Interviewer: The target is a stress-response A/B barrel domain-containing protein, with this sequence: MMKEYIFLFALLLAGHNGFAQKATLAPGAIIHQVFFWLEHPDAMEDKAALKEGLETLNGISEVEMLVLGEPASTMVREVVVSDWDVSEIMFFGSVEDQDIYQNHPLHQAFIKEYGQLWNKVVVFDICVD

The starting binder is this antibody Fv: VH: QVQLVQSGAEVKKPGASVKVSCKASGYTFTNFIINWVRQAPGQGLEWMGDIFPYDGKTQYDKKFQGRVTMTRDTSISTAYMELSRLRSDDTAVYYCARLVFYPDHRGTFDVWGQGTTVTVSS VL: DIQMTQSPSFLSASVGDRVTITCRASQGIYNYLAWYQQKPEKAPKRLIYAASTLQSGVPSRFSGSGSGTEFTLTISSLQPEDFATYYCQQTWTILVTFGQGTKLEIK

Computed backbone of the complex, before any changes:
């Protein structure tokens, strides 16, 4: 599984003085990208709560990797969309695994418990070549 | 194929209790929240509460708090709604419905049971 | 709590008519609104979610529009099977709230 290889690469970097092997995703893997606009973007508690809720999704075995983020302070350009508040990047082995994730009870609970924190979401699903 | 099949019609006297069942099929019962909605004759839809079969957690509308109990039996994929101390104005059709959450539109009801008529009369 | 008000409560129309039903929220709910159709002695059926997204299998003569506090359901050319009661539901909060319904009858 890609999750196991990514974990092994992290351990090798932490425990050894060698090169980390570049992780690659198999063709057909899904990169699930979600960008949240908060109802109260200046409330630090709400941002922290959303990230805490998103971390619970790691309990879903089909999620191979979860990365959370905020807008980077890269150069300002018209093509850079940076008015969102929190990002969620997830890796799945297949469309079928993402379907299992979408219907998972932990995912349903997450949206129920935390869904009032945001008023807009945008999703990009990428199928790896 | 996703179905919610409810128990049959009931006639009750004031002060009694009623327990309505809702059997799920065609999907994993524990994955989705089951809601109960009633409709008095000639009236609109009135939400009563929900249960999450995954963990059994419930929430009830304050109008029914203290009189309603929602339970489930995961071994037979069945949800239950019990309403106690019935009054004549509890006469209604009682529906169970599956609530599905998505990040972009939150909770909507995609599948409904056929309804159970409960008549409360002396 | 959010109140949902539908208008009209009752509408009489002929086959082929264009029909519009309005739903108003007591506060802004962005596009978090769903529409349901209920025929006599039947359970409701979801028609539209996210204010304007048509449920799969629903005829294209149905459409939804609006955001914020004002929403409309439109039937472009009324068919005999469309005579029903229509409900809106706000989906912004976890507490379920329906409009009071709009009964559409044949003229």
């Amino acid at each position: 599984m890609m999750k196991e290889y990514i974990f092994l690469f992290a351990l090798l970097l932490a425990g050894h003085n060698g090169f980390a092997q570049k992780a690659t995703l198999a063709p057909g893997a899904i990169i699930h990208q979600v960008f949240f606009w908060l109802e109260h973007p200046d409330a630090m508690e709400d941002k922290a709560a959303l990230k805490e809720g998103l971390e619970t999704l790691n309990g879903i075995s089909e999620v191979e990797m979860l990365v959370l983020g905020e807008p980077a302070s890269t150069m300002v350009r018209e093509v850079v969309v940076s008015d969102w508040d929190v990002s969620e990047i997830m890796f799945f082995g297949s469309v079928e695994d993402q379907d299992i994730y979408q219907n998972h009870p932990l995912h349903q609970a997450f949206i129920k418990e935390y869904g009032q924190l945001w008023n807009k979401v945008v999703v990009f699903d990428i199928c790896v070549d | 194929q996703v179905q919610l099949v409810q128990s049959g019609a009931e006639v009750k006297k004031p002060g009694a209790s009623v327990k309505v069942s809702c059997k799920a099929s065609g999907y994993t019962f524990t994955n989705f929240i089951i809601n109960w909605v009633r409709q008095a004759p000639g009236q609109g839809l009135e939400w009563m509460g929900d249960i999450f079969p995954y963990d059994g957690k419930t929430q009830y509308d304050k109008k029914f708090q203290g009189r309603v109990t929602m339970t489930r039996d995961t071994s037979i994929s069945t949800a239950y709604m019990e309403l106690s101390r019935l009054r004549s104005d509890d006469t209604a059709v009682y529906y169970c419905a599956r609530l599905v959450f998505y990040p972009d539109h939150r909770g909507t009801f995609d599948v409904w049971g056929q309804g159970t008529t409960v008549t409360v009369s002396s | 709590d959010i109140q949902m008000t539908q208008s009209p409560s009752f509408l009489s129309a002929s086959v082929g008519d264009r029909v519009t039903i309005t739903c108003r929220a007591s506060q802004g709910i962005y596009n978090y609104l769903a529409w349901y159709q209920q025929k006599p002695e039947k359970a409701p059926k979801r028609l539209i979610y996210a204010a304007s997204t048509l449920q799969s299998g629903v005829p294209s003569r149905f459409s939804g529009s609006g955001s914020g506090t004002e929403f409309t359901l439109t039937i472009s050319s009324l068919q005999p099977e469309d005579f029903a009661t229509y409900y809106c539901q706000q989906t912004w909060t976890i507490l379920v709230t329906f409009g009071q319904g709009t009964k559409l009858e044949i003229k």

Designer: All structures and binding effects here are computed estimates that experiments would still have to confirm.

Interviewer: Numbering sequentially along each chain, with H: and L: for the binder's heavy and light chains and no prefix for the target, how well does it bind after H:F32->N and H:R106->V?

Designer: Probably far less well. Originally, H:F32 lies against N103 and Q108, while H:R106 hydrogen-bonds to the backbone of G115 and W118. The variant cannot be placed reliably on the target. Both smaller side chains may give up useful contacts, but their effects cannot be separated. The start remains the running best.

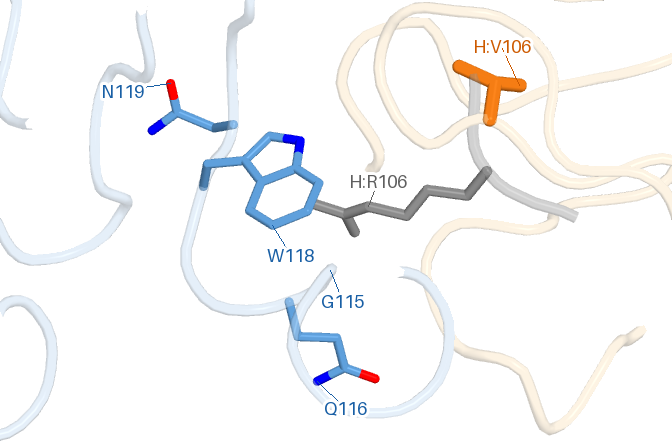
H:R106->V is overlaid on the earlier pose near G115, Q116 and W118, with the old side chain gray, the new one orange and target residues blue. Each close-up shows one of several predicted models, with close polar atoms joined by dashes; the discussion ignores those that don't recur across predictions.

Interviewer: Does the H:Y102->G design bind more tightly than the running best?

Designer: No, predicted binding is much weaker. The tyrosine only grazes target Q102 and I111, and the variant's placement is uncertain, so contacts explain little. Glycine may make the CDR-H3 loop too flexible.

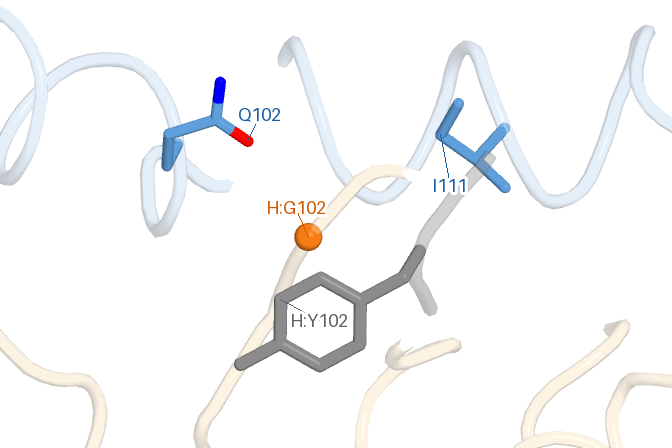
H:Y102->G is shown beside target Q102 and I111.

Interviewer: Is H:R106->E harmful or helpful to the complex?

Designer: Very harmful, by the prediction, which finds no dependable binding arrangement. Arginine can donate hydrogen bonds to the backbone oxygens of G115 and W118. Glutamate cannot, and its negative charge may be unwelcome beside them.

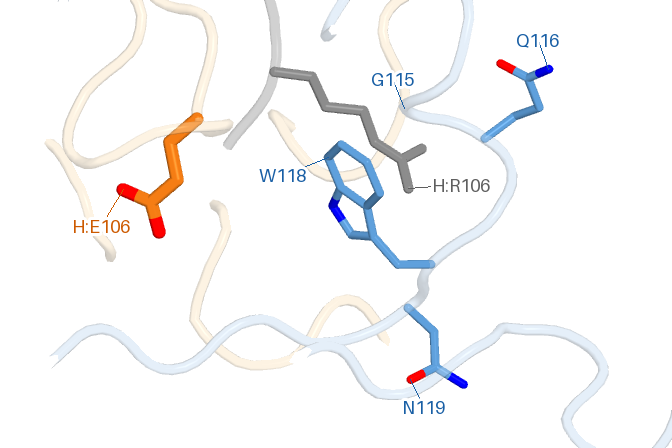
H:R106->E is shown with target G115, Q116, W118 and N119.

Interviewer: True or false: H:P103->I with L:T93->A strengthens binding.

Designer: True, predicted binding improves greatly, making this the running best. Proline touches I111 and V121. Isoleucine sits against F36, W118 and V121, and keeps the backbone hydrogen bond to W118. Meanwhile, L:A93 retains little of threonine's contact with Q116, and L:I94 leaves K112. A better fit to the hydrophobic patch plausibly explains the gain, though neither mutation is isolated. Both carry forward.

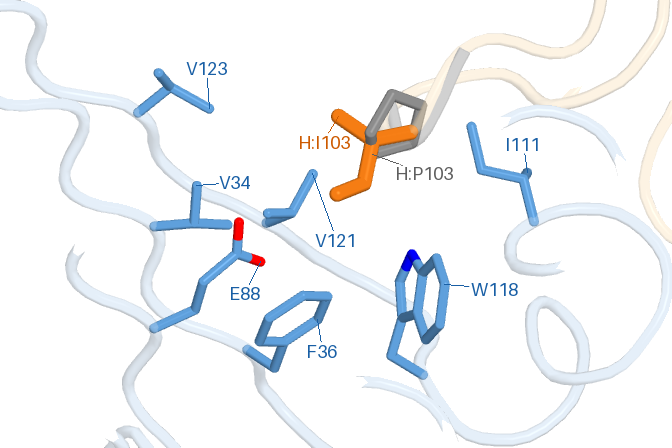
H:P103->I is shown among target residues including F36, I111, W118 and V121.

Interviewer: Should the design with H:D50->W and H:Y54->L bind worse than the running best?

Designer: Yes, it is expected to bind worse. Tryptophan still touches K112 but cannot form aspartate's salt bridge. Tyrosine covers P105 and L106, whereas leucine only brushes P105. Either loss could account for the decline.

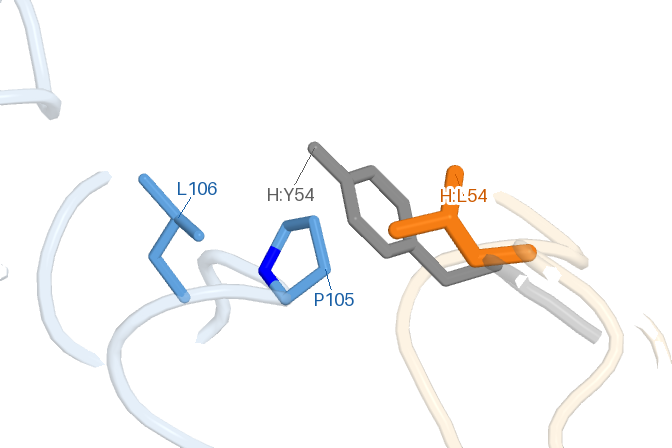
H:Y54->L is shown next to target P105 and L106.

Interviewer: After H:F52->L, how well does the antibody bind?

Designer: Probably much less well. Phenylalanine rests on the helical residues P105 and A109. Leucine hardly reaches P105, and nearby H:Y54 loses L106. In this design, the ring may both cover the helix and support its neighbour.

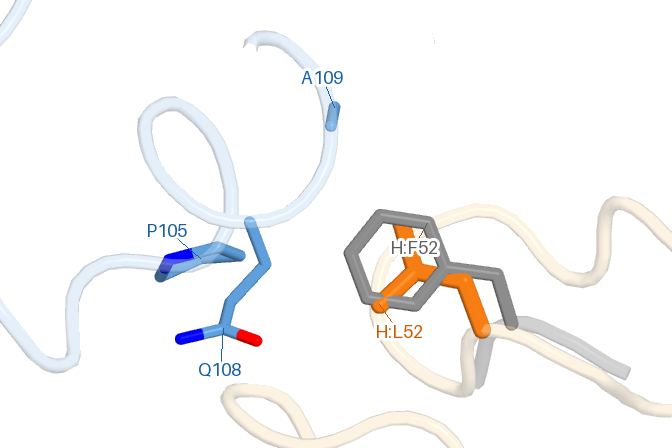
H:F52->L is shown with target P105, Q108 and A109.

Interviewer: Does H:F101->Y give tighter binding than the running best?

Designer: Yes, modelled binding is tighter, and the mutation carries forward. Both residues lie against I111 and K112 and hydrogen-bond to Q108 through their backbone. These unchanged contacts do not explain why the added hydroxyl helps.

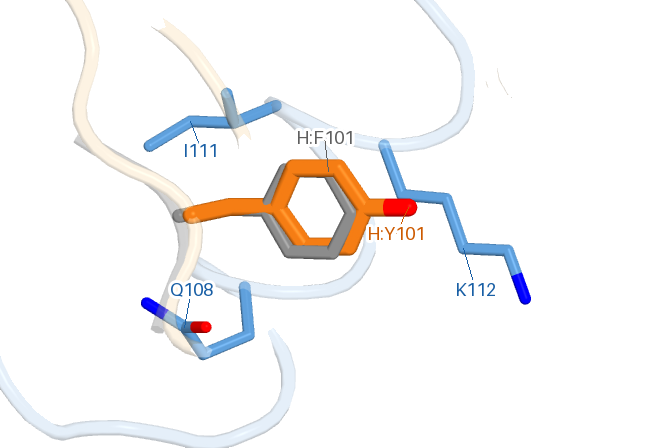
H:F101->Y is shown beside target Q108, I111 and K112.

Interviewer: Does H:V100->L help or harm the complex?

Designer: It is predicted to harm it severely. Leucine makes fuller contact with Q108 than valine does, but H:F32 loses both N103 and Q108. The longer side chain may crowd that ring away, gaining contact at a neighbour's expense.

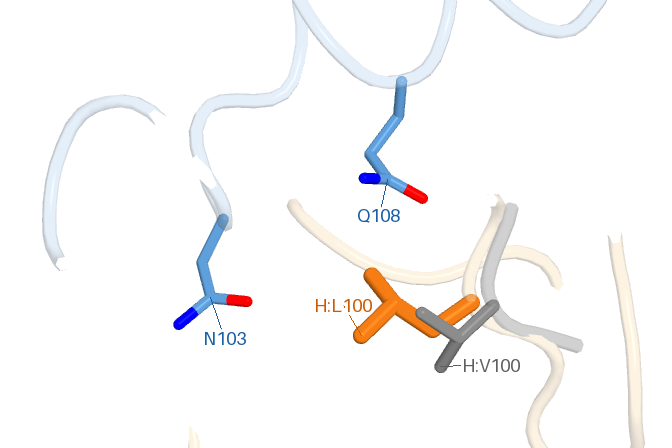
H:V100->L is shown near target N103 and Q108.

Interviewer: True or false: H:N31->F strengthens binding.

Designer: False; computed binding gets weaker. Asparagine touches N103 and P105 and hydrogen-bonds to the N103 backbone. Phenylalanine keeps only the P105 contact, and H:I33 also loses K112. Extra hydrophobic bulk seems a poor trade for the polar interaction here.

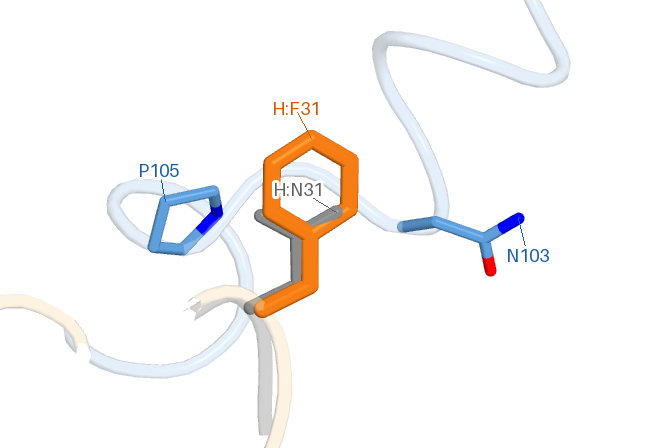
H:N31->F is shown with target N103 and P105.

Interviewer: Should we expect the H:R106->G design to bind worse than the running best?

Designer: No, predicted binding is about the same, and the running best keeps arginine. Here arginine hydrogen-bonds to the backbone of I111 and G115, while glycine makes no lasting contact, so those bonds appear dispensable. Glutamate's earlier penalty may therefore reflect its charge more than the loss of arginine, although that comparison uses the starting design, where the loop's contacts differ.

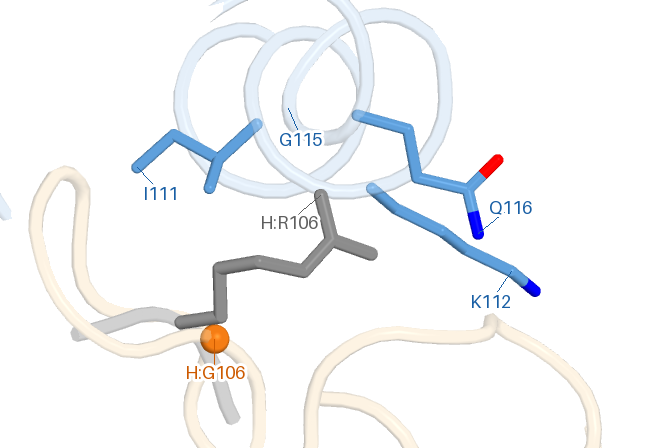
H:R106->G is shown near target I111, K112, G115 and Q116.

Interviewer: How well does the antibody bind after H:I33->F?

Designer: Probably better, and this becomes the running best. Isoleucine touches only K112, while phenylalanine spans Q108 and K112, a helical turn apart. That wider coverage apparently outweighs H:F52 losing A109 and H:R106 losing its hydrogen bond to G115.

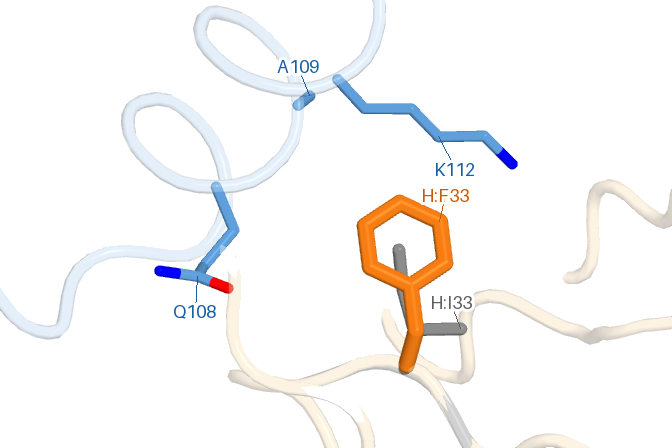
H:I33->F is shown beside target Q108, A109 and K112.

Interviewer: Does the design with H:I103->P and L:W92->F bind more tightly than the running best?

Designer: No, it is predicted to bind more weakly. Proline keeps the backbone hydrogen bond to W118 but exchanges packing against F36, W118 and V121 for I111. L:W92 lies against E39, Q116 and N119, whereas the smaller phenylalanine finds no stable contact. H:R106 shifts its hydrogen bonding from I111 to G115 and W118 and touches Q116, apparently without compensating. Either mutation could be responsible.

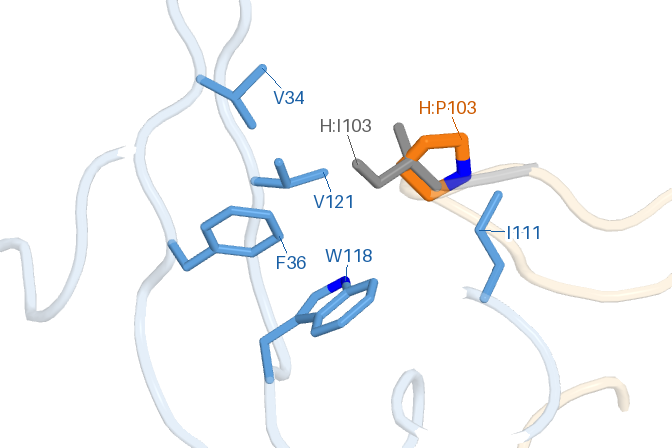
H:I103->P is shown among target V34, F36, I111, W118 and V121.

Interviewer: On the current running best, is H:F52->L harmful or helpful?

Designer: Neither; the prediction is roughly neutral, so phenylalanine stays. Both side chains touch P105. Elsewhere, H:Q59 gains a hydrogen bond to K112 and L:W92 loses N119. With H:F33 present, H:F52 already lacks its A109 contact, so it may have less to lose than in the earlier design.

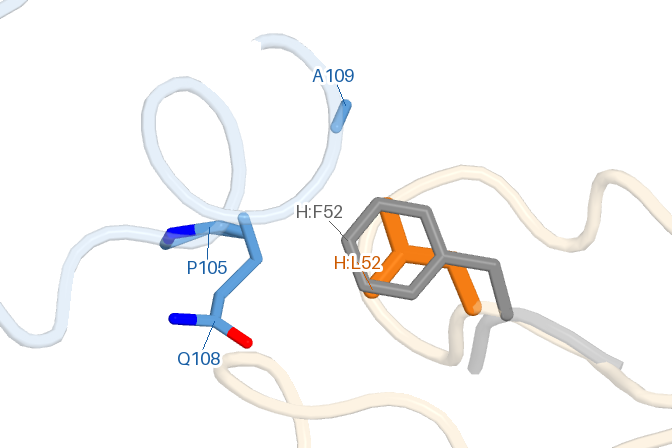
H:F52->L is shown near target P105, Q108 and A109.

Interviewer: True or false: H:N31->S with H:I103->Q strengthens binding.

Designer: False; modelled binding is far weaker. Serine keeps the hydrogen bond to target N103 but loses P105. Glutamine keeps the backbone bond to W118 and touches I111 and V121, but no longer nestles against F36 or W118. H:R106 also moves its hydrogen bond from I111 to G115. A polar amide in a hydrophobic patch is a plausible cost, though serine may contribute.

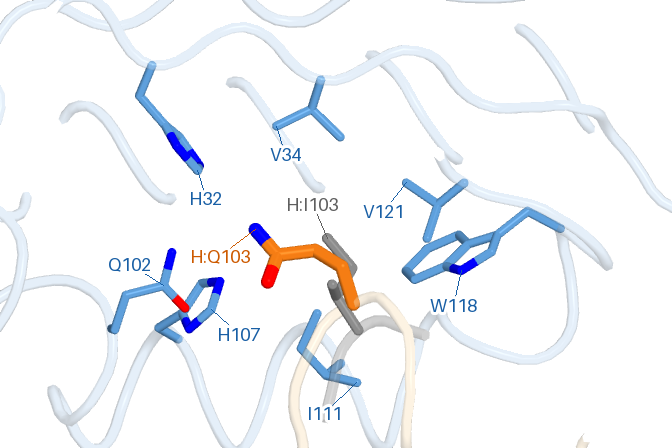
H:I103->Q is shown among target residues including V34, I111, W118 and V121.

Interviewer: Which design is best overall?

Designer: The one carrying H:I33->F, H:F101->Y, H:P103->I and L:T93->A. It is predicted to bind far better than the start, with a confidently modelled interface. Its sequence is: VH: QVQLVQSGAEVKKPGASVKVSCKASGYTFTNFFINWVRQAPGQGLEWMGDIFPYDGKTQYDKKFQGRVTMTRDTSISTAYMELSRLRSDDTAVYYCARLVYYIDHRGTFDVWGQGTTVTVSS VL: DIQMTQSPSFLSASVGDRVTITCRASQGIYNYLAWYQQKPEKAPKRLIYAASTLQSGVPSRFSGSGSGTEFTLTISSLQPEDFATYYCQQTWAILVTFGQGTKLEIK

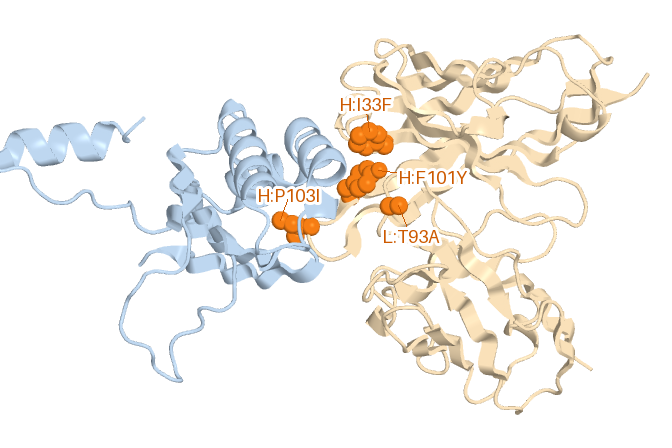
The whole final complex is shown with the target pale blue, the binder pale orange and side chains that differ from the start as orange spheres.

Interviewer: What does this target want from a binder?

Designer: The predictions favor aromatic coverage of the helical surface from N103 to K112, supplied by H:F32, H:F33, H:Y54 and H:Y101. They also favor designs with hydrophobic isoleucine at H:103, reaching F36, W118 and V121. Polar partners complete that surface, with H:N31 bonding to the N103 backbone and acidic H:D50 pairing with K112. The light chain's L:Y30, L:Y32 and L:W92 gather around N119. Support for H:F32, H:D50, H:Y54, H:I103 and L:W92 comes from paired mutations, and for the light-chain tyrosines from contacts alone.

The predictions argue against extra bulk at H:100, glycine at H:102, phenylalanine at H:31, negative charge at H:106 and probably a polar side chain at H:103. At H:52 they favor keeping the ring, since leucine is tolerated in one setting and very costly in another.